Researcher: The target is a Barstar family protein from an Erysipelotrichia bacterium.

Target sequence: MNIYILNGKMFTTKKEAYSYLKRILPLPTYFSNNLDSLYDCLVDYLQNATIILINQKDLLDNLNDYGKNIIDVFEDVTKNVENFTFIKQ

Starting nanobody: QVQLVQSGGGLVQAGGSLRLSCAASVRIPDNVQMGWYRQAPGKQRELVADIFNEDIIVYADSGKGRFTISRDNAKNTVYLQMNRLKPEDTAVYYCHAVFDGEGPILAWGQGTQVTVSS

Here is the predicted structure of the unmutated complex.
């Protein structure tokens, strides 16, 4: 079981968000820095994982609708991957 | 600027224990994420342990059951207690913290060498 803390304060821009995600999560080098690629890579590479998002308000404040879309990707992965857990704080 | 100063590393025999310390130059609120990464020669930096508060604490599988992260807010310090050390635990250990406010959001300590001899 792999557990990751994602800190919403690090999601300052779209560019920084994807840079941060690549640093924390085991995403492949072909990850394309967009929502569709994020979904596909999470499904393919983060099986049997728990993601804890702390400071989600900062993520939403910084990225607005795009931040909500990022959160929705993680939530959608939980619906399609049995051993993937996403917890928001 | 926030500075993280590490101490407590060194050479120890397999089966031994070490306690790593990381002191911040400023007060650490309860809601600051702090933790420990390590990097062995030729390997990628990897998470060891991370703490957001007393309810959210995570450990990498490699040290689970042997390592304990804790905070002493009165001393602005985070600790990593490492027990039953193995040669595979040999690495440079880095503390980190994610701060709120002005200046750098992410701070790293200078690194401390832990060497476990067989």
């Amino acid at each position: 079981m792999n557990i990751y803390i994602l800190n919403g304060k690090m999601f300052t821009t779209k560019k920084e968000a994807y840079s941060y995600l690549k640093r924390i999560l085991p995403l492949p080098t072909y990850f394309s820095n967009n929502l569709d690629s994020l979904y596909d890579c999470l499904v393919d590479y983060l099986q049997n994982a728990t993601i804890i998002l702390i400071n989600q308000k900062d993520l939403l404040d910084n990225l607005n609708d795009y931040g909500k879309n990022i959160i929705d990707v993680f939530e959608d992965v939980t619906k399609n991957v049995e051993n993937f857990t996403f917890i928001k704080q | 600027q926030v500075q993280l100063v590490q101490s407590g590393g060194g050479l120890v025999q397999a089966g031994g224990s070490l306690r790593l310390s990381c002191a911040a130059s400023v007060r650490i609120p309860d809601n600051v994420q702090m933790g420990w990464y390590r990097q062995a020669p030729g390997k990628q930096r990897e998470l060891v342990a991370d703490i957001f508060n007393e309810d959210i604490i995570v450990y990498a599988d490699s040290g689970k059951g042997r390592f304990t992260i804790s905070r002493d807010n009165a001393k602005n310090t985070v600790y990593l207690q490492m027990n039953r050390l193995k040669p595979e635990d040999t690495a440079v250990y880095y503390c980190h913290a994610v701060f709120d406010g002005e200046g750098p959001i992410l701070a790293w300590g200078q690194g401390t060498q832990v060497t476990v001899s067989s």

Modeller: All structures and binding effects here are computational predictions, with no experimental measurements behind them.

Researcher: Numbering sequentially along each chain, what do F99D and L106V do in the nanobody's CDR3?

Modeller: The pair is predicted to impair binding. Originally, Phe99 only grazes target Lys9, while Leu106 rests against target Met10. The variant cannot be placed reliably on the target. The shorter valine may fall short of Met10, but the effects of the two substitutions cannot be separated. The starting design remains the template.

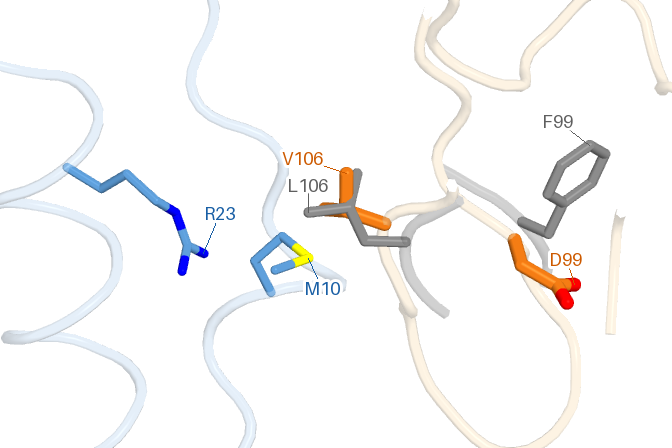
F99D and L106V laid onto the earlier pose, with old side chains gray, new ones orange, and target Met10 and Arg23 blue. The close-ups each come from a single predicted structure, whose polar contacts are dashed; some don't hold up in repeat predictions, and the text doesn't count them.

Researcher: What about D30N with Q33E, in CDR1?

Modeller: This variant is predicted to bind much better and becomes the template. Neither residue at binder position 30 makes a lasting contact. Glu33, like the glutamine it replaces, hydrogen-bonds to target Asn7 and touches target Ile54. Elsewhere, binder Leu47 gains contact with target Ile3 and Ile5, and binder Phe52 replaces Ile56 against target Gln89. A carboxylate may accept the hydrogen bond more strongly, but neither substitution can be credited alone.

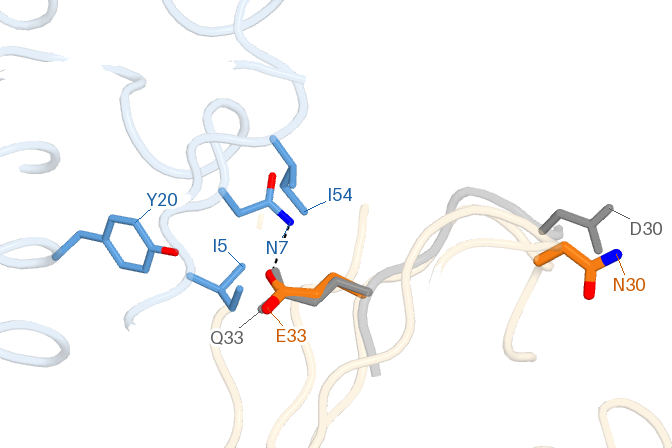
D30N and Q33E, with target Ile5, Asn7, Tyr20 and Ile54.

Researcher: How does L106T fare?

Modeller: It underperforms badly in silico. In the template, Leu106 lies against both Met10 and Tyr20 on the target, whereas the threonine variant has no dependable binding pose. Threonine is shorter and branches close to the backbone, so it probably cannot reach as far across these helical residues.

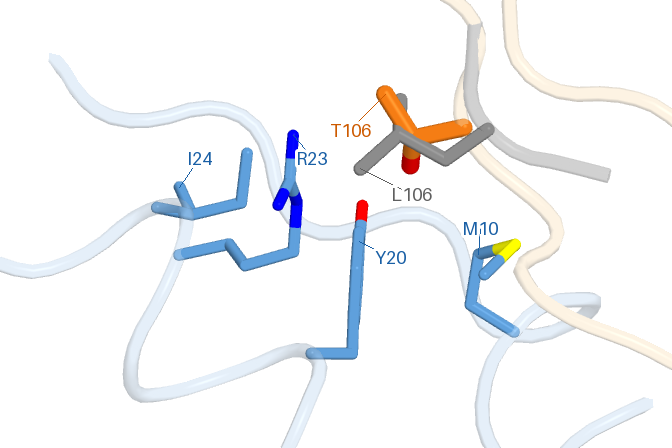
L106T laid onto the earlier pose, with target Met10, Tyr20, Arg23 and Ile24.

Researcher: And D50L in CDR2, combined with V98T in CDR3?

Modeller: That combination is computed to be highly unfavorable. Binder Asp50 normally touches target Ile5, and Val98 sits against target Asn7 and Met10. With both replaced, the placement becomes uncertain. Threonine keeps valine's shape but swaps a methyl for a hydroxyl, which may suit the methionine poorly, although either substitution could be responsible.

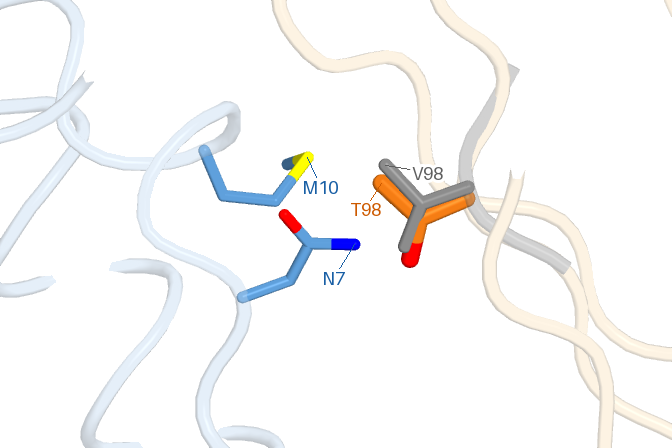
V98T laid onto the earlier pose, with target Asn7 and Met10.

Researcher: What happens with D50I alone?

Modeller: Binding is predicted to be much worse. Isoleucine looks like a natural partner for target Ile5, which Asp50 touches, yet no convincing complex emerges. The contacts do not explain this. A hydrophobic neighbor on the target evidently does not guarantee that a hydrophobic replacement will help.

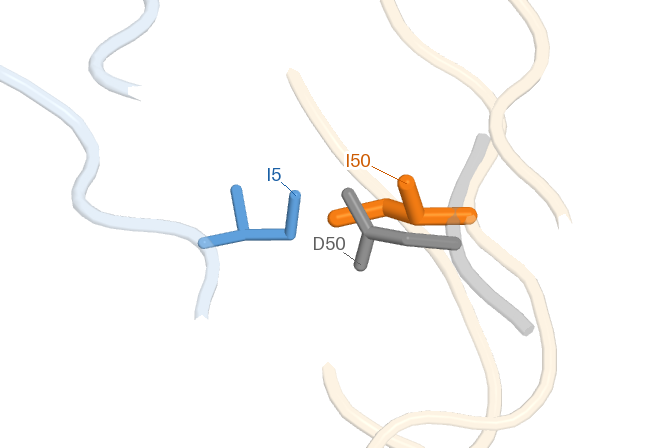
D50I, with target Ile5.

Researcher: Back in CDR3, what does P104D do?

Modeller: It is predicted to impair binding severely. Pro104 nestles against target Lys9 and Thr12. Aspartate could in principle pair with the lysine, but the variant finds no well-defined pose. Proline supplies a nonpolar ring and restricts the backbone, so replacing it may cost both contact surface and loop shape.

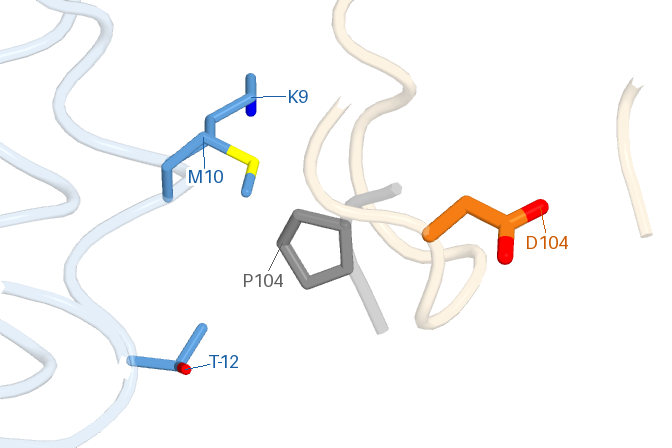
P104D laid onto the earlier pose, with target Lys9, Met10 and Thr12.

Researcher: Suppose E33Q restores the original glutamine, alongside D100Y in CDR3.

Modeller: The variant falls far below the template in silico, and its position on the target is unresolved. In the template, Glu33 hydrogen-bonds to target Asn7 and touches Ile54, while Asp100 lies against target Lys9 and forms a salt bridge with it. Tyrosine cannot supply that charge pairing. This is a plausible cause, but the simultaneous reversion leaves it unproven.

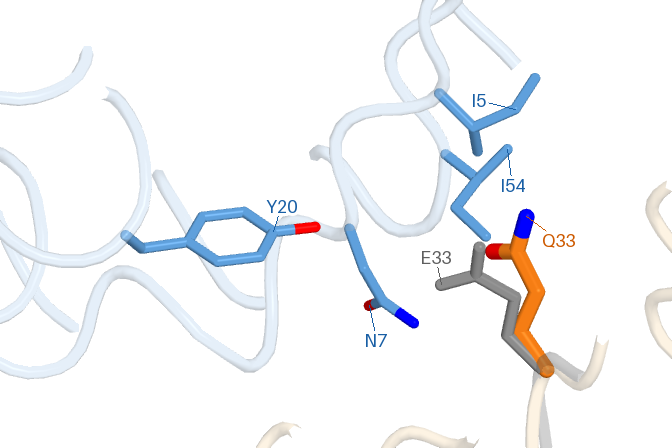
E33Q laid onto the earlier pose, with target Ile5, Asn7, Tyr20 and Ile54.

Researcher: How about F52L in CDR2?

Modeller: It is computed to be strongly unfavorable. The binder's Phe52 ring covers target Ile54, on a strand, and also meets target Gln89. With leucine, no trustworthy pose remains. Both side chains are hydrophobic, which suggests that the ring's broad, flat surface is what matters here.

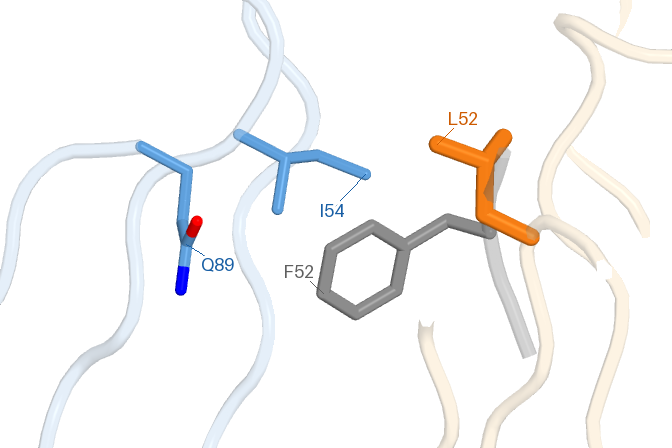
F52L laid onto the earlier pose, with target Ile54 and Gln89.

Researcher: What is the effect of L106F?

Modeller: This variant is predicted to bind far worse. Phenylalanine might seem compatible with target Met10 and Tyr20, the partners of Leu106, but the model cannot settle on a complex. The rigid ring may be too bulky for the space beside them.

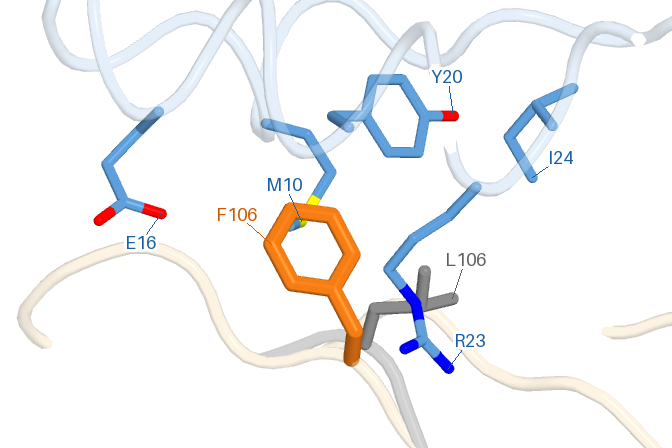
L106F laid onto the earlier pose, with target Met10, Glu16, Tyr20, Arg23 and Ile24.

Researcher: And L106E at the same position?

Modeller: L106E is predicted to improve binding and joins the template. Leucine touches target Met10 and Tyr20; glutamate keeps the Met10 contact and adds a salt bridge to target Arg23. The site appears to have a dual character, with a nonpolar surface for glutamate's methylene groups and a positive charge within reach of its tip.

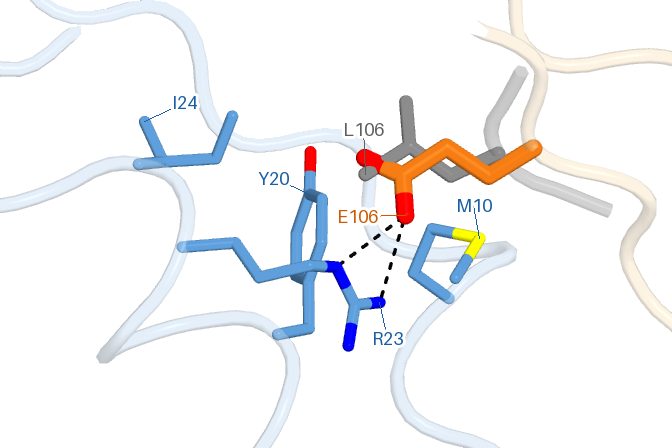
L106E, with target Met10, Tyr20, Arg23 and Ile24.

Researcher: From there, what does E106Y do?

Modeller: It underperforms by a wide margin in silico, with no reliable docking arrangement. Glu106 touches target Met10 and pairs with Arg23, and tyrosine removes the charge needed for that pairing. Together with the phenylalanine result, this suggests that aromatic rings fit poorly here.

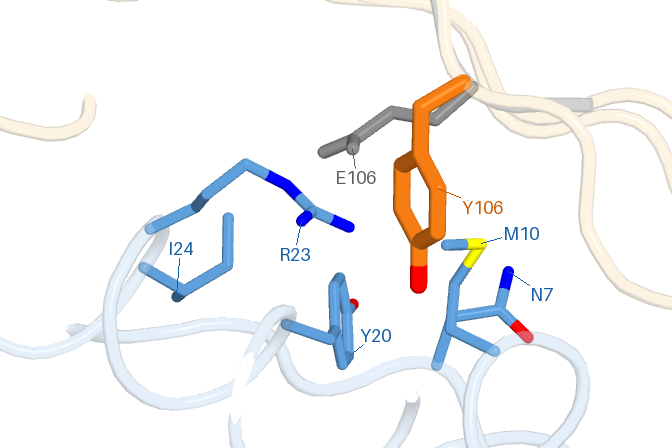
E106Y laid onto the earlier pose, with target Asn7, Met10, Tyr20, Arg23 and Ile24.

Researcher: What about V98I in CDR3?

Modeller: It is predicted to improve binding greatly, and it is carried forward. Ile98 contacts the same target residues as valine, Asn7 and Met10. Beyond that site, binder Val32 now meets target Lys9, and binder Asn53 hydrogen-bonds to target Asn55. The extra carbon probably fills the space more snugly and may help the neighboring loops settle against the target.

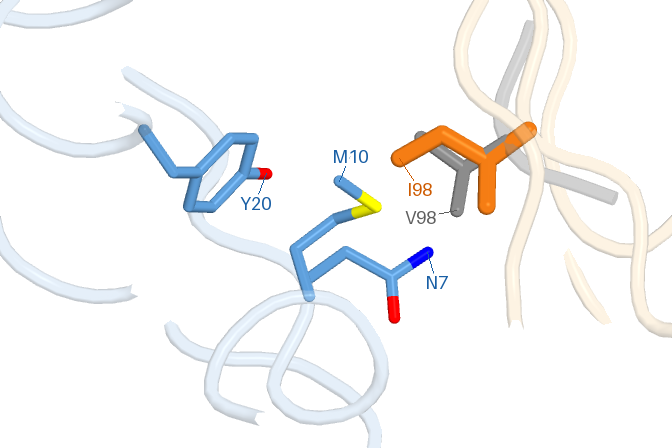
V98I, with target Asn7, Met10 and Tyr20.

Researcher: How does V58Y fare in CDR2?

Modeller: The variant is predicted to bind much worse. Val58 fits against three target strand residues, Ile3, Ile5 and Ile52. Tyrosine keeps the latter two and hydrogen-bonds to target Gln89, but the pose shifts. Binder Val32 leaves Lys9, Asn53 loses its bond to Asn55, and Glu106 loses the contact it makes with Tyr20 in the current template. The larger ring seems to gain one hydrogen bond at the expense of the wider fit.

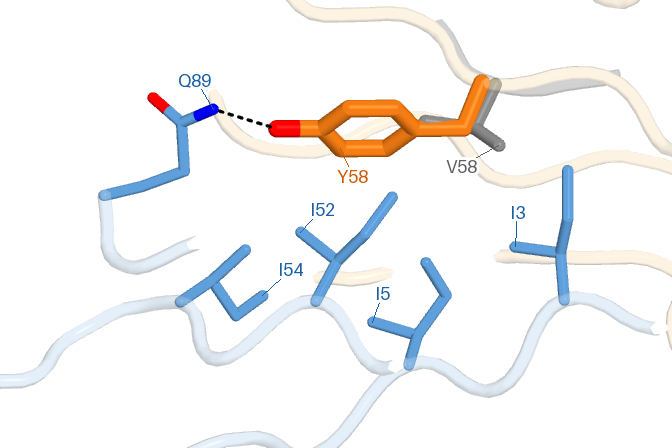
V58Y, with target Ile3, Ile5, Ile52, Ile54 and Gln89.

Researcher: What do P104N and E106N do together?

Modeller: They are computed to be very unfavorable, and the nanobody adopts a different pose. In the template, Pro104 touches target Lys9, Met10 and Thr12, while Glu106 touches Met10 and Tyr20 and pairs with Arg23. Asn104 has no persistent partner, and Asn106 instead hydrogen-bonds to the backbone of target Ile3. CDR3 appears to lose its hold on the helical patch, though the share due to each substitution is unknown.

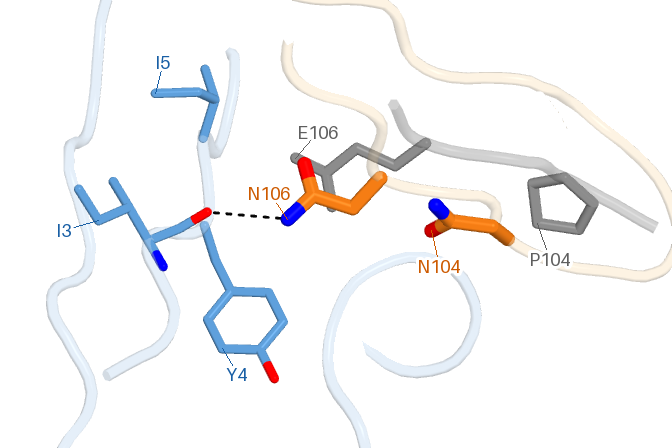
P104N and E106N with the old binder laid onto the new pose, beside target Ile3, Tyr4 and Ile5.

Researcher: And E106D, which retains the charge?

Modeller: It is predicted to impair binding sharply. Asp106 still forms the salt bridge with target Arg23, but lacks glutamate's contacts with Met10 and Tyr20. Binder Val32 and Asn53 also lose their target partners, Lys9 and Asn55. Charge alone therefore seems insufficient: glutamate's additional methylene probably lets it lie along the nonpolar surface while reaching the arginine.

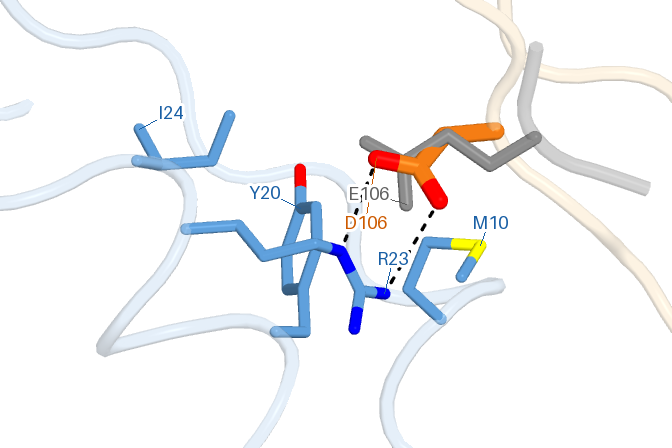
E106D, with target Met10, Tyr20, Arg23 and Ile24.

Researcher: What does I98R do?

Modeller: Arginine underperforms heavily in silico. Ile98 fits against target Asn7 and Met10, while the variant cannot be positioned with any certainty. A long, charged side chain is probably hard to accommodate where a compact hydrocarbon sits, and target Lys9 and Arg23 already give this face positive charge.

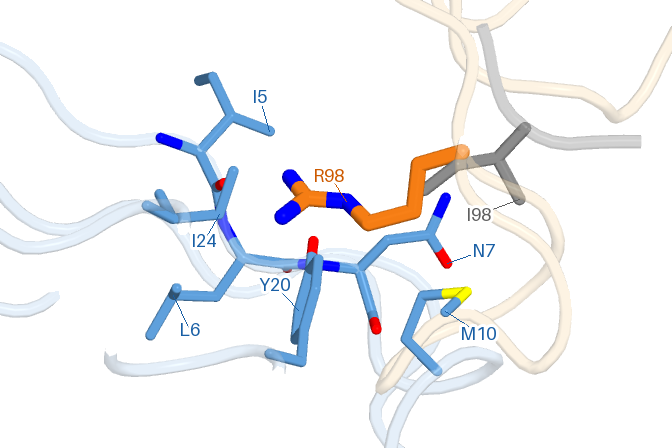
I98R laid onto the earlier pose, with target Ile5, Leu6, Asn7, Met10, Tyr20 and Ile24.

Researcher: Which design is best overall?

Modeller: The template carrying D30N, Q33E, V98I and L106E. It is predicted to bind far better than the starting nanobody, with a confidently modelled interface.

Final nanobody: QVQLVQSGGGLVQAGGSLRLSCAASVRIPNNVEMGWYRQAPGKQRELVADIFNEDIIVYADSGKGRFTISRDNAKNTVYLQMNRLKPEDTAVYYCHAIFDGEGPIEAWGQGTQVTVSS

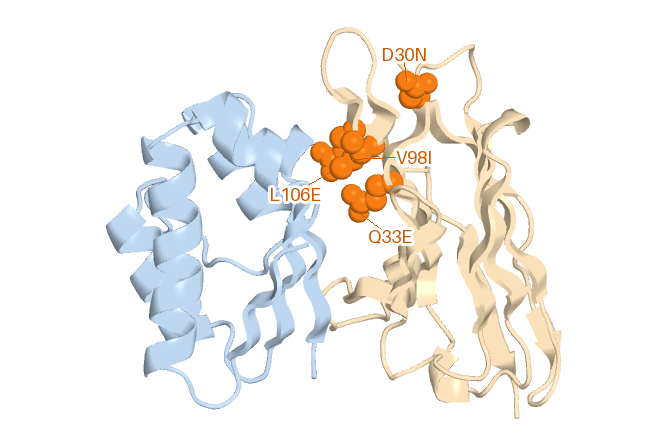
The whole final complex, with the target pale blue, the binder pale orange and side chains that differ from the start as orange spheres.

Researcher: What does this target want from a binder?

Modeller: The predictions favor close nonpolar contact on two patches, supported by well-placed acidic groups. On the target's strands, binder Leu47 and a compact Val58 cover Ile3 and Ile5, with Val58 also reaching Ile52. An aromatic Phe52 covers Ile54, and Asp50 is best retained beside Ile5.

Around target Met10, the predictions favor isoleucine at binder position 98, proline at 104 and glutamate at 106, which has the length to touch Met10 and Tyr20 as well as the charge to pair with Arg23. Binder Asp100 pairs with target Lys9, which Val32 also touches. Hydrogen bonds link binder Glu33 to Asn7, Asn53 to Asn55, and framework Arg45 to the backbone of Arg23, although their individual contributions are not isolated.

The predictions disfavor short or aromatic side chains at binder position 106, arginine at 98, tyrosine at 58 and isoleucine at 50, as well as losing the rings of Phe52 or Pro104. A polar contact appears to help only when the surrounding fit is preserved.